A single tyrosine, set in a strand among mostly hydrophobic neighbors, marks the site considered here on subunit F of a bacterial V-type ATP synthase. The binder is a 120-residue nanobody, numbered sequentially rather than by an antibody scheme. All structures and outcomes below come from calculation, and none has been measured.

Target sequence: MKLAIIGERDFIWGFKGVGFSIFPVSDSSQVARALDAIGKGDYSLVYITETFAKAFLEKIDEVSKMAKVDITIIPGIQEKKLGLEKLRKIAIRAVGADIFSESQGVG

Starting nanobody: DVQLVESGGGLVQPGGSLRLSCAASGDILLLVKAGWYRQAPGKQRELVATIDLFGLTTYADSVKGRFTISRDNAKNTVYLQMNSLRPEDTAVYYCNAAVLRGGHDAEPYWGQGTLVTVSS

The two are predicted to dock like this:
């Protein structure tokens, strides 16, 4: 199963370390490009944060049907309970660094 | 490797409750999506409930309002709380999960099942 997540950089960046393709976005043009990439990819499950999904509901539905991919809308930038903390731990172990910190560099 | 083990099945009277557990063990980074399926004798296996890593849930119409799926990420465990049980809930209940193990795409795993019998 190939996985992706679209959303706020600070929320989604840690998922890179556990095998998600990440699509950091901060404006509508970036969201549109991310959804186009999902439509052309071979993804099974894609998450998109609610903040960016609201303006793209029709395109999400179109891409989901055309590419036969499950696109799920999730709560935005807010830290989710223990689940986010566990994901942070896993990402640190996978890449050997705290990739949820603001000091995360290129590569 | 990865193993899913169900527990909590048994014999219960109609109207009673049971709580099923699915404990995942092994080299696990994350349970991405997990679910409960059931198979009654002579019937096809059917989906009962799902939960993903963000806590988003789905339920079969036949169990809505009676069953609740939940997860404990710290324990890599998924639960099915079954309330107001009926004889038609009698089945072997299977846990299924898509599991991330470092450096790999997510892979599906199945438990061996736990029997639930609802009878007076």
């Amino acid at each position: 199963m190939k996985l992706a997540i679209i959303g706020e950089r600070d929320f989604i960046w840690g998922f890179k370390g556990v095998g998600f393709s990440i699509f950091p976005v901060s404006d509508s043009s970036q969201v549109a490009r991310a959804l186009d990439a999902i439509g052309k990819g071979d993804y099974s499950l894609v998450y998109i944060t609610e903040t960016f999904a609201k303006a793209f509901l029709e395109k999400i539905d179109e891409v989901s049907k055309m590419a036969k991919v499950d696109i799920t809308i999730i709560p935005g930038i807010q830290e989710k309970k223990l689940g986010l903390e566990k994901l942070r731990k896993i990402a640190i172990r996978a890449v050997g660094a705290d990739i949820f910190s603001e000091s995360q560099g290129v590569g | 490797d990865v193993q899913l083990v169900e527990s909590g099945g048994g014999l219960v009277q109609p109207g009673g409750s049971l709580r099923l557990s699915c404990a995942a063990s092994g080299d696990i980074l994350l349970l991405v999506k997990a679910g409960w399926y059931r198979q009654a004798p002579g019937k096809q296996r059917e989906l009962v409930a799902t939960i993903d890593l963000f806590g988003l849930t789905t339920y079969a119409d036949s169990v809505k309002g009676r069953f609740t799926i939940s997860r404990d990420n710290a324990k890599n465990t998924v639960y099915l709380q079954m309330n107001s049980l009926r004889p038609e809930d009698t089945a072997v209940y299977y846990c299924n999960a898509a599991v991330l193990r470092g450096g790999h795409d997510a892979e599906p795993y199945w438990g061996q099942g736990t029997l639930v019998t609802v009878s007076s």

That tyrosine, the target's Tyr47, hydrogen-bonds to the binder's Asp52 in CDR2, while the binder's Lys33 in CDR1 forms a salt bridge with target Asp70. Each step alters the binder and is compared with the parent, the best design so far.

## Step 1: Position 56

The change p.Leu56Ile is computed to be about neutral. In CDR2, Leu56 only grazes target Thr72, Ile73 and Ile74, whereas isoleucine rests against Thr72 and Pro75. Either isomer seems to suit this spot, and the parent stays.

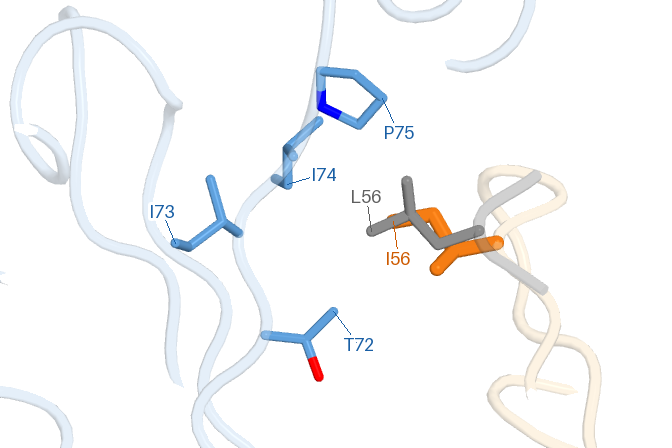
The change p.Leu56Ile near target Thr72 to Pro75, with the old side chain gray, the new one orange and target residues blue. These views use one predicted model apiece and draw its polar contacts as dashes; the text follows the consensus of the predictions, so the two can differ.

## Step 2: Position 100

For p.Leu100Arg, the predicted effect is negative. Leu100 in CDR3 lies against target Leu3 and Val18, but the arginine variant cannot be placed reliably. A long, charged side chain probably fits poorly on this nonpolar patch.

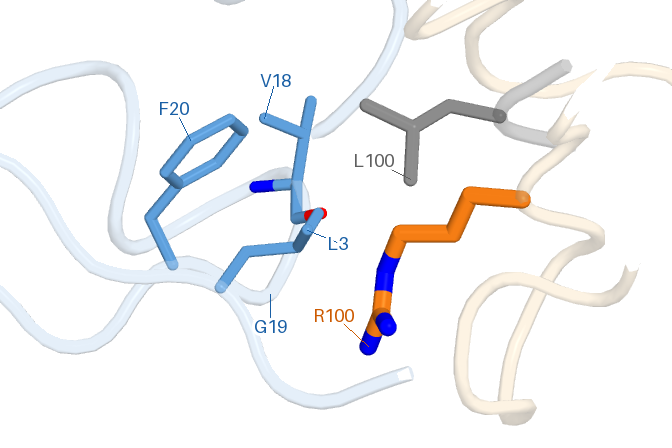
The change p.Leu100Arg beside target Leu3, Val18, Gly19 and Phe20.

## Step 3: Positions 105 and 106

The pair p.Asp105Glu/p.Ala106Pro is disfavored by the calculation. Both original CDR3 residues meet target Met1, Ala106 through a backbone hydrogen bond, and Ala106 also touches Leu3. The variant's placement is uncertain. Proline lacks an amide hydrogen and restricts the backbone, so it may disrupt that pairing, though glutamate could contribute.

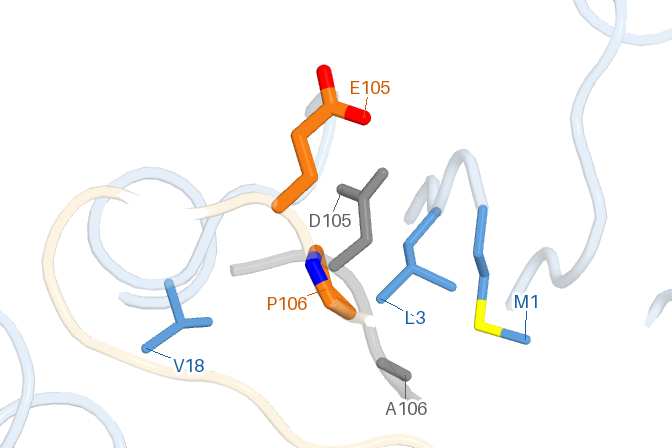
The changes p.Asp105Glu/p.Ala106Pro with target Met1, Leu3 and Val18.

## Step 4: Positions 29 and 53

Together, p.Leu29Val/p.Leu53Tyr are computed to be unfavorable. In the parent, Leu29 of CDR1 brushes target Val18, and Leu53 of CDR2 sits against Phe15 and Tyr47. No dependable binding mode emerges for the variant. A rigid ring may crowd the target's aromatics, but the changes cannot be separated.

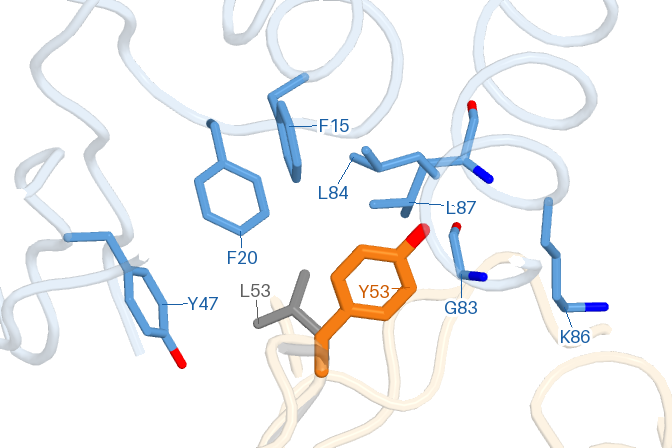
The change p.Leu53Tyr near target Phe15, Phe20 and Tyr47, with the variant laid onto the parent's pose.

## Step 5: Positions 32 and 54

The predicted effect of p.Val32Ile/p.Phe54Leu is negative. Val32 in CDR1 contacts target Leu3, while Phe54 in CDR2 reaches Phe11, Phe15, Tyr47 and Ile74. The variant's position is unresolved. Leucine may fill this aromatic pocket less well, or the larger isoleucine may be cramped.

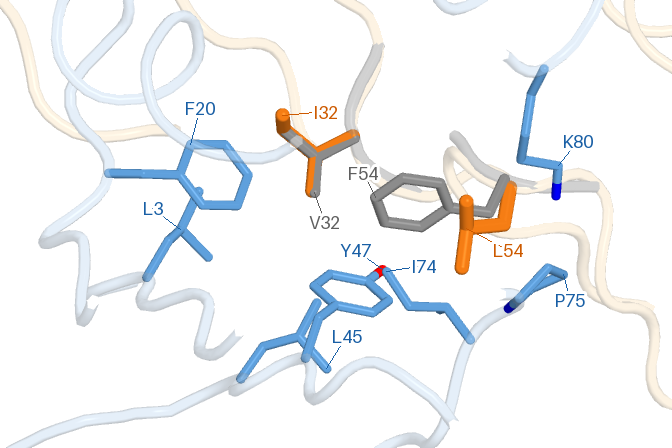
The changes p.Val32Ile/p.Phe54Leu near target Leu3, Tyr47 and Ile74, with the variant laid onto the parent's pose.

## Step 6: Positions 53 and 100

The calculation favors p.Leu53Met/p.Leu100Ser, which becomes the parent. Flexible Met53 keeps target Phe15 and trades Tyr47 for Phe20 and Leu87. Ser100 gives up Leu3 but stays against Val18 and hydrogen-bonds to its backbone. The binder's Leu30 also gains target Val18, and Phe54 gains Leu84 and Leu87. The fit seems closer overall, though neither change can be credited alone.

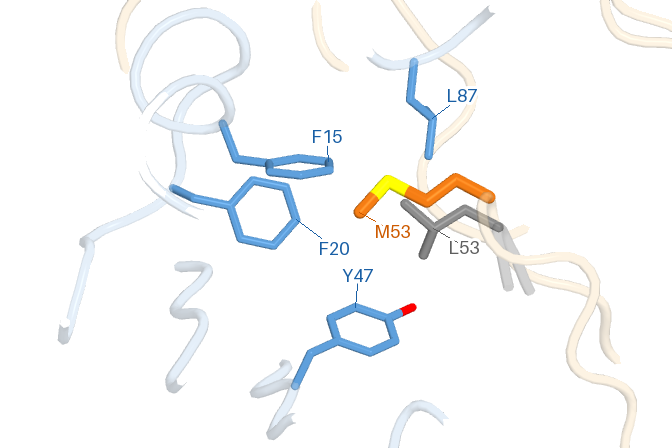
The change p.Leu53Met among target Phe15, Phe20, Tyr47 and Leu87.

## Step 7: Position 29

With p.Leu29Pro, the predicted effect is negative. Leu29 now lies against target Val18 and Ile90, whereas proline only skims Arg93 and Ala94. The binder shifts, and its Phe54 loses target Leu84. Proline's shorter reach and constrained backbone may both unsettle CDR1.

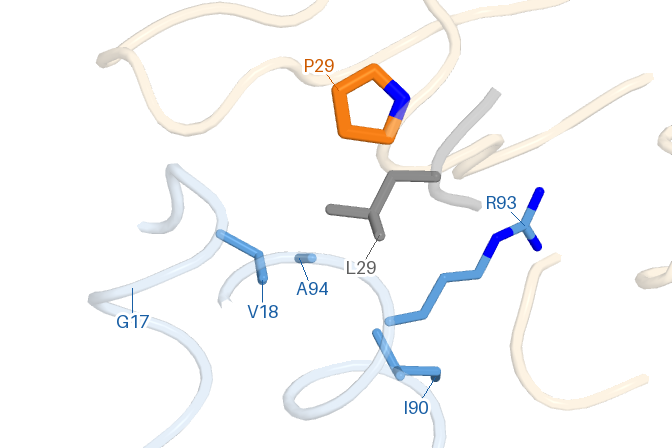
The change p.Leu29Pro near target Val18, Ile90, Arg93 and Ala94.

## Step 8: Positions 30 and 106

The combination p.Leu30Thr/p.Ala106Tyr is computed to be unfavorable. Leu30 contacts target Val18 and Leu87; threonine instead meets Val95 and hydrogen-bonds to the Ala94 backbone. Tyr106 spreads over target Met1, Lys2 and Leu3 but loses the backbone bond to Met1. The binder moves, and its CDR2 lets go of target Leu84 and the Met53 contact with Leu87. The new contacts apparently do not compensate.

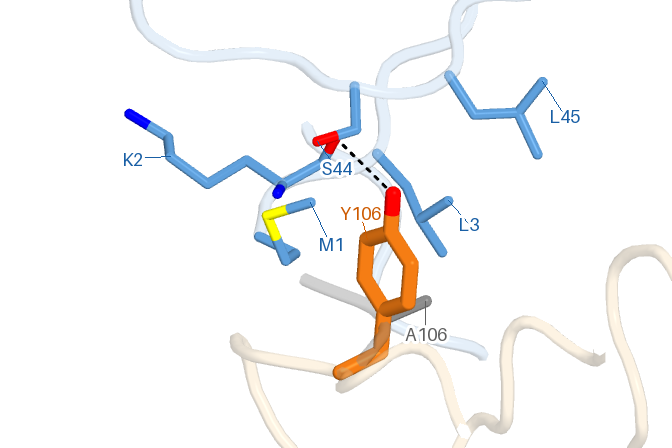
The change p.Ala106Tyr near target Met1, Lys2 and Leu3, with the parent laid onto the new pose.

## Step 9: Position 106

The change p.Ala106Val is favored by the calculation and carried forward. Like alanine, valine bonds to the backbone of target Met1 and touches Leu3. Elsewhere, the binder's Leu29 gains target Ala94, while Asp105 loses Met1 and Lys2. These contacts do not clearly explain the gain, although valine's branching suits strand-like backbone pairing.

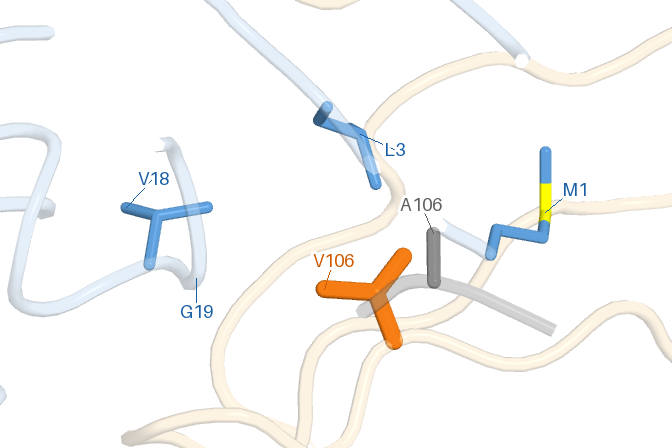
The change p.Ala106Val with target Met1, Leu3, Val18 and Gly19.

## Step 10: Positions 98 and 100

For p.Ala98Tyr/p.Ser100Trp, the predicted effect is strongly negative. In CDR3, Ala98 touches target Met1 and Ser100 bonds to the Val18 backbone. With two large rings in their place, no trustworthy arrangement is found. Crowding is a plausible cause.

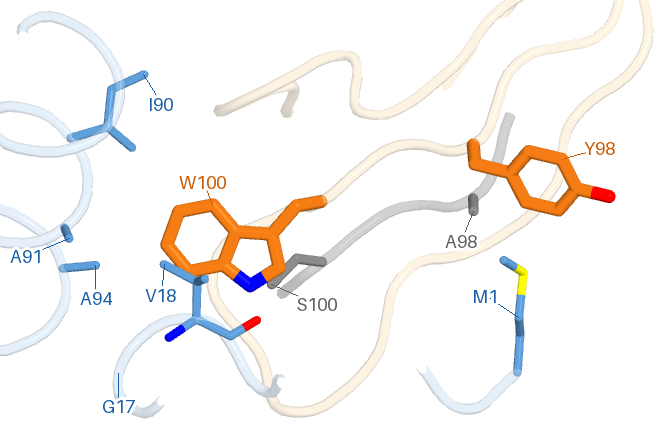
The changes p.Ala98Tyr/p.Ser100Trp near target Met1, Gly17 and Val18.

## Step 11: Positions 29 and 30

The calculation heavily disfavors p.Leu29Pro/p.Leu30Val. Both leucines contact target Val18, with Leu29 also reaching Ala94 and Leu30 reaching Leu87. Proline makes no lasting contact, and valine meets only Val95. The binder's Met53 loses target Leu87 and Phe54 loses Phe11 and Leu84, suggesting that CDR1 helps seat CDR2.

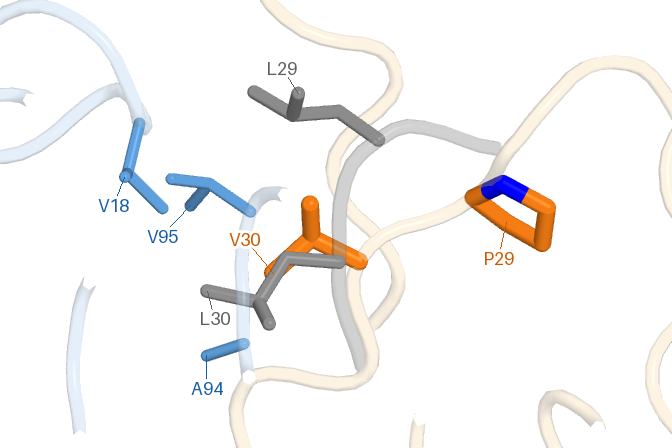
The changes p.Leu29Pro/p.Leu30Val near target Val18, Ala94 and Val95, with the parent laid onto the new pose.

## Step 12: Positions 98, 103 and 108

The CDR3 changes p.Ala98Ile/p.Gly103Ser/p.Pro108Leu are computed to be favorable and give the new parent. Ile98 adds target Leu3 to alanine's contact with Met1. Ser103 keeps glycine's backbone bond to target Gly17, drops the one to Gly19, and hydrogen-bonds to target Asp98. Leu108 has less contact with Met1 than proline had. The added hydrophobic and polar contacts may both help, but none is tested alone.

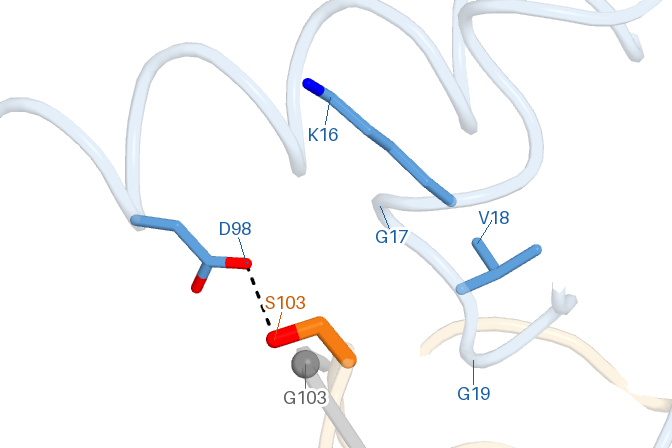
The change p.Gly103Ser beside target Lys16 to Gly19 and Asp98.

## Step 13: Positions 54, 100 and 103

The set p.Phe54Ile/p.Ser100Lys/p.Ser103Thr is strongly disfavored by the calculation. Unlike phenylalanine, Ile54 misses target Phe15, Tyr47 and Leu84, lying against Ile74, Gly83, Lys86 and Leu87. Lys100 trades the bond to target Val18 for contact with Gly19, and Thr103 holds nothing consistently. The binder slides and its Met53 leaves target Phe15 and Phe20, so several anchors go at once.

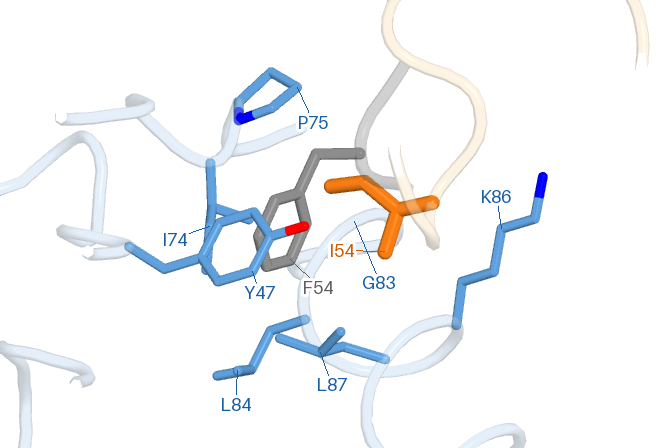
The change p.Phe54Ile near target Tyr47, Ile74, Lys86 and Leu87.

## Step 14: Position 100

On its own, p.Ser100Asp is computed to be highly unfavorable. Serine's hydrogen bond to the target Val18 backbone disappears, and aspartate scarcely reaches that residue. The binder moves, with Ile98 losing target Leu3 and Val32 losing Phe20. A carboxylate cannot donate a hydrogen bond and is costly to bury, which may explain the result.

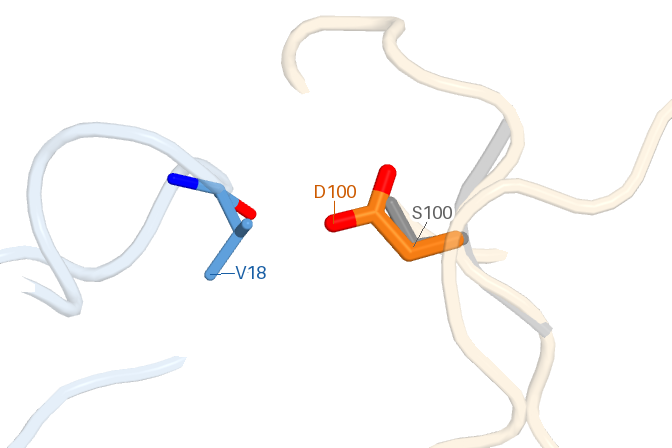
The change p.Ser100Asp beside target Val18, with the parent laid onto the new pose.

## Step 15: Positions 54, 98 and 102

The predicted effect of p.Phe54Leu/p.Ile98Val/p.Gly102Asn is sharply negative. Leu54 loses target Phe15, Tyr47 and Leu84, despite gaining a backbone hydrogen bond with Lys86. The shorter Val98 keeps target Met1 but loses Leu3. In CDR3, Asn102, like glycine, only brushes target Val18 and Gly19. Lost hydrophobic contact is the likeliest cause.

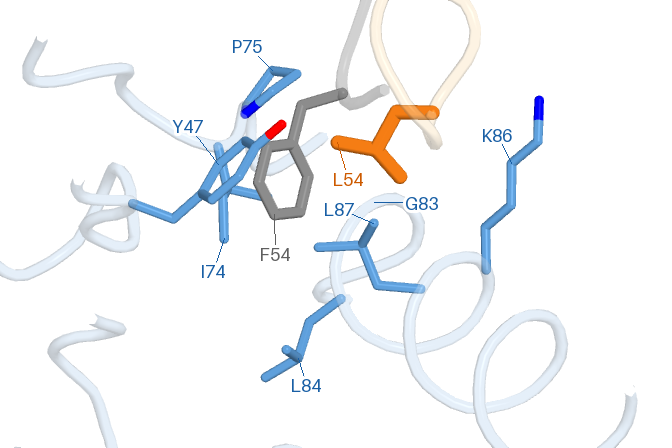
The change p.Phe54Leu near target Tyr47, Ile74, Lys86 and Leu87.

## Step 16: Positions 29, 102 and 103

The calculation disfavors p.Leu29Glu/p.Gly102Glu/p.Ser103Ala. Glu29 exchanges leucine's contact with target Val18 for a salt bridge to Arg93, and the binder shifts. Neither Glu102 nor Ala103 stays on the target, so serine's bonds to target Gly17 and Asp98 are gone. The salt bridge seems insufficient to offset these losses.

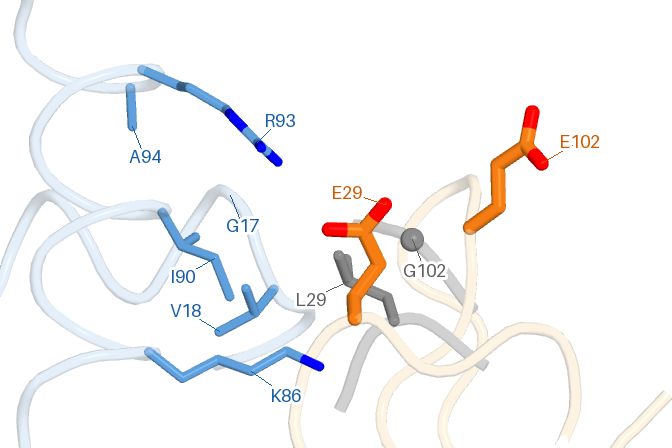
The changes p.Leu29Glu/p.Gly102Glu near target Gly17, Val18 and Arg93.

## What this target wants

The best design comes from step 12 and carries p.Leu53Met/p.Ala98Ile/p.Leu100Ser/p.Gly103Ser/p.Ala106Val/p.Pro108Leu. The calculation strongly favors it over the start, and its interface is predicted with confidence.

Final nanobody: DVQLVESGGGLVQPGGSLRLSCAASGDILLLVKAGWYRQAPGKQRELVATIDMFGLTTYADSVKGRFTISRDNAKNTVYLQMNSLRPEDTAVYYCNAIVSRGSHDVELYWGQGTLVTVSS

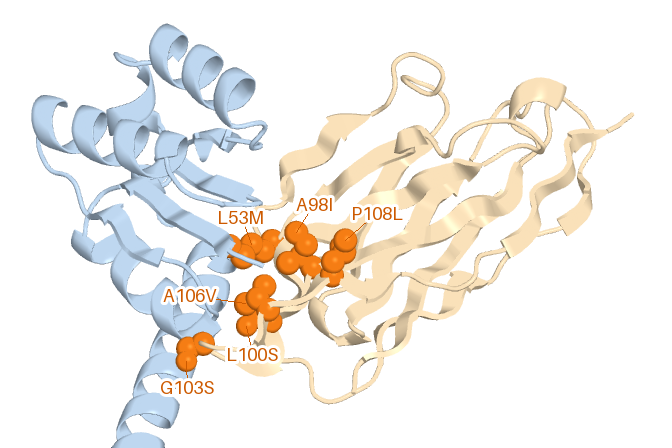
The final complex, with the target pale blue, the binder pale orange and side chains that differ from the start as orange spheres.

The predictions favor a hydrophobic center: the binder's aromatic Phe54 and flexible Met53 against target Phe15 and Leu87, with Phe54 also reaching Tyr47. Binder leucines at 29 and 30 cover target Val18, and Asp52 and Lys33, never varied, retain their polar links to target Tyr47 and Asp70.

In CDR3, the predictions favor medium, branched hydrophobes at 98 and 106 against target Met1 and Leu3, with 106 preserving its backbone bond. Small hydrogen-bonding serines at 100 and 103 suit target Val18, Gly17 and Asp98.

The clearest things to avoid, according to single changes, are charge at binder position 100 and proline at 29. Combined changes also argue, less directly, against removing the ring at 54, shortening Leu30, or placing bulky aromatics at 53, 98, 100 or 106.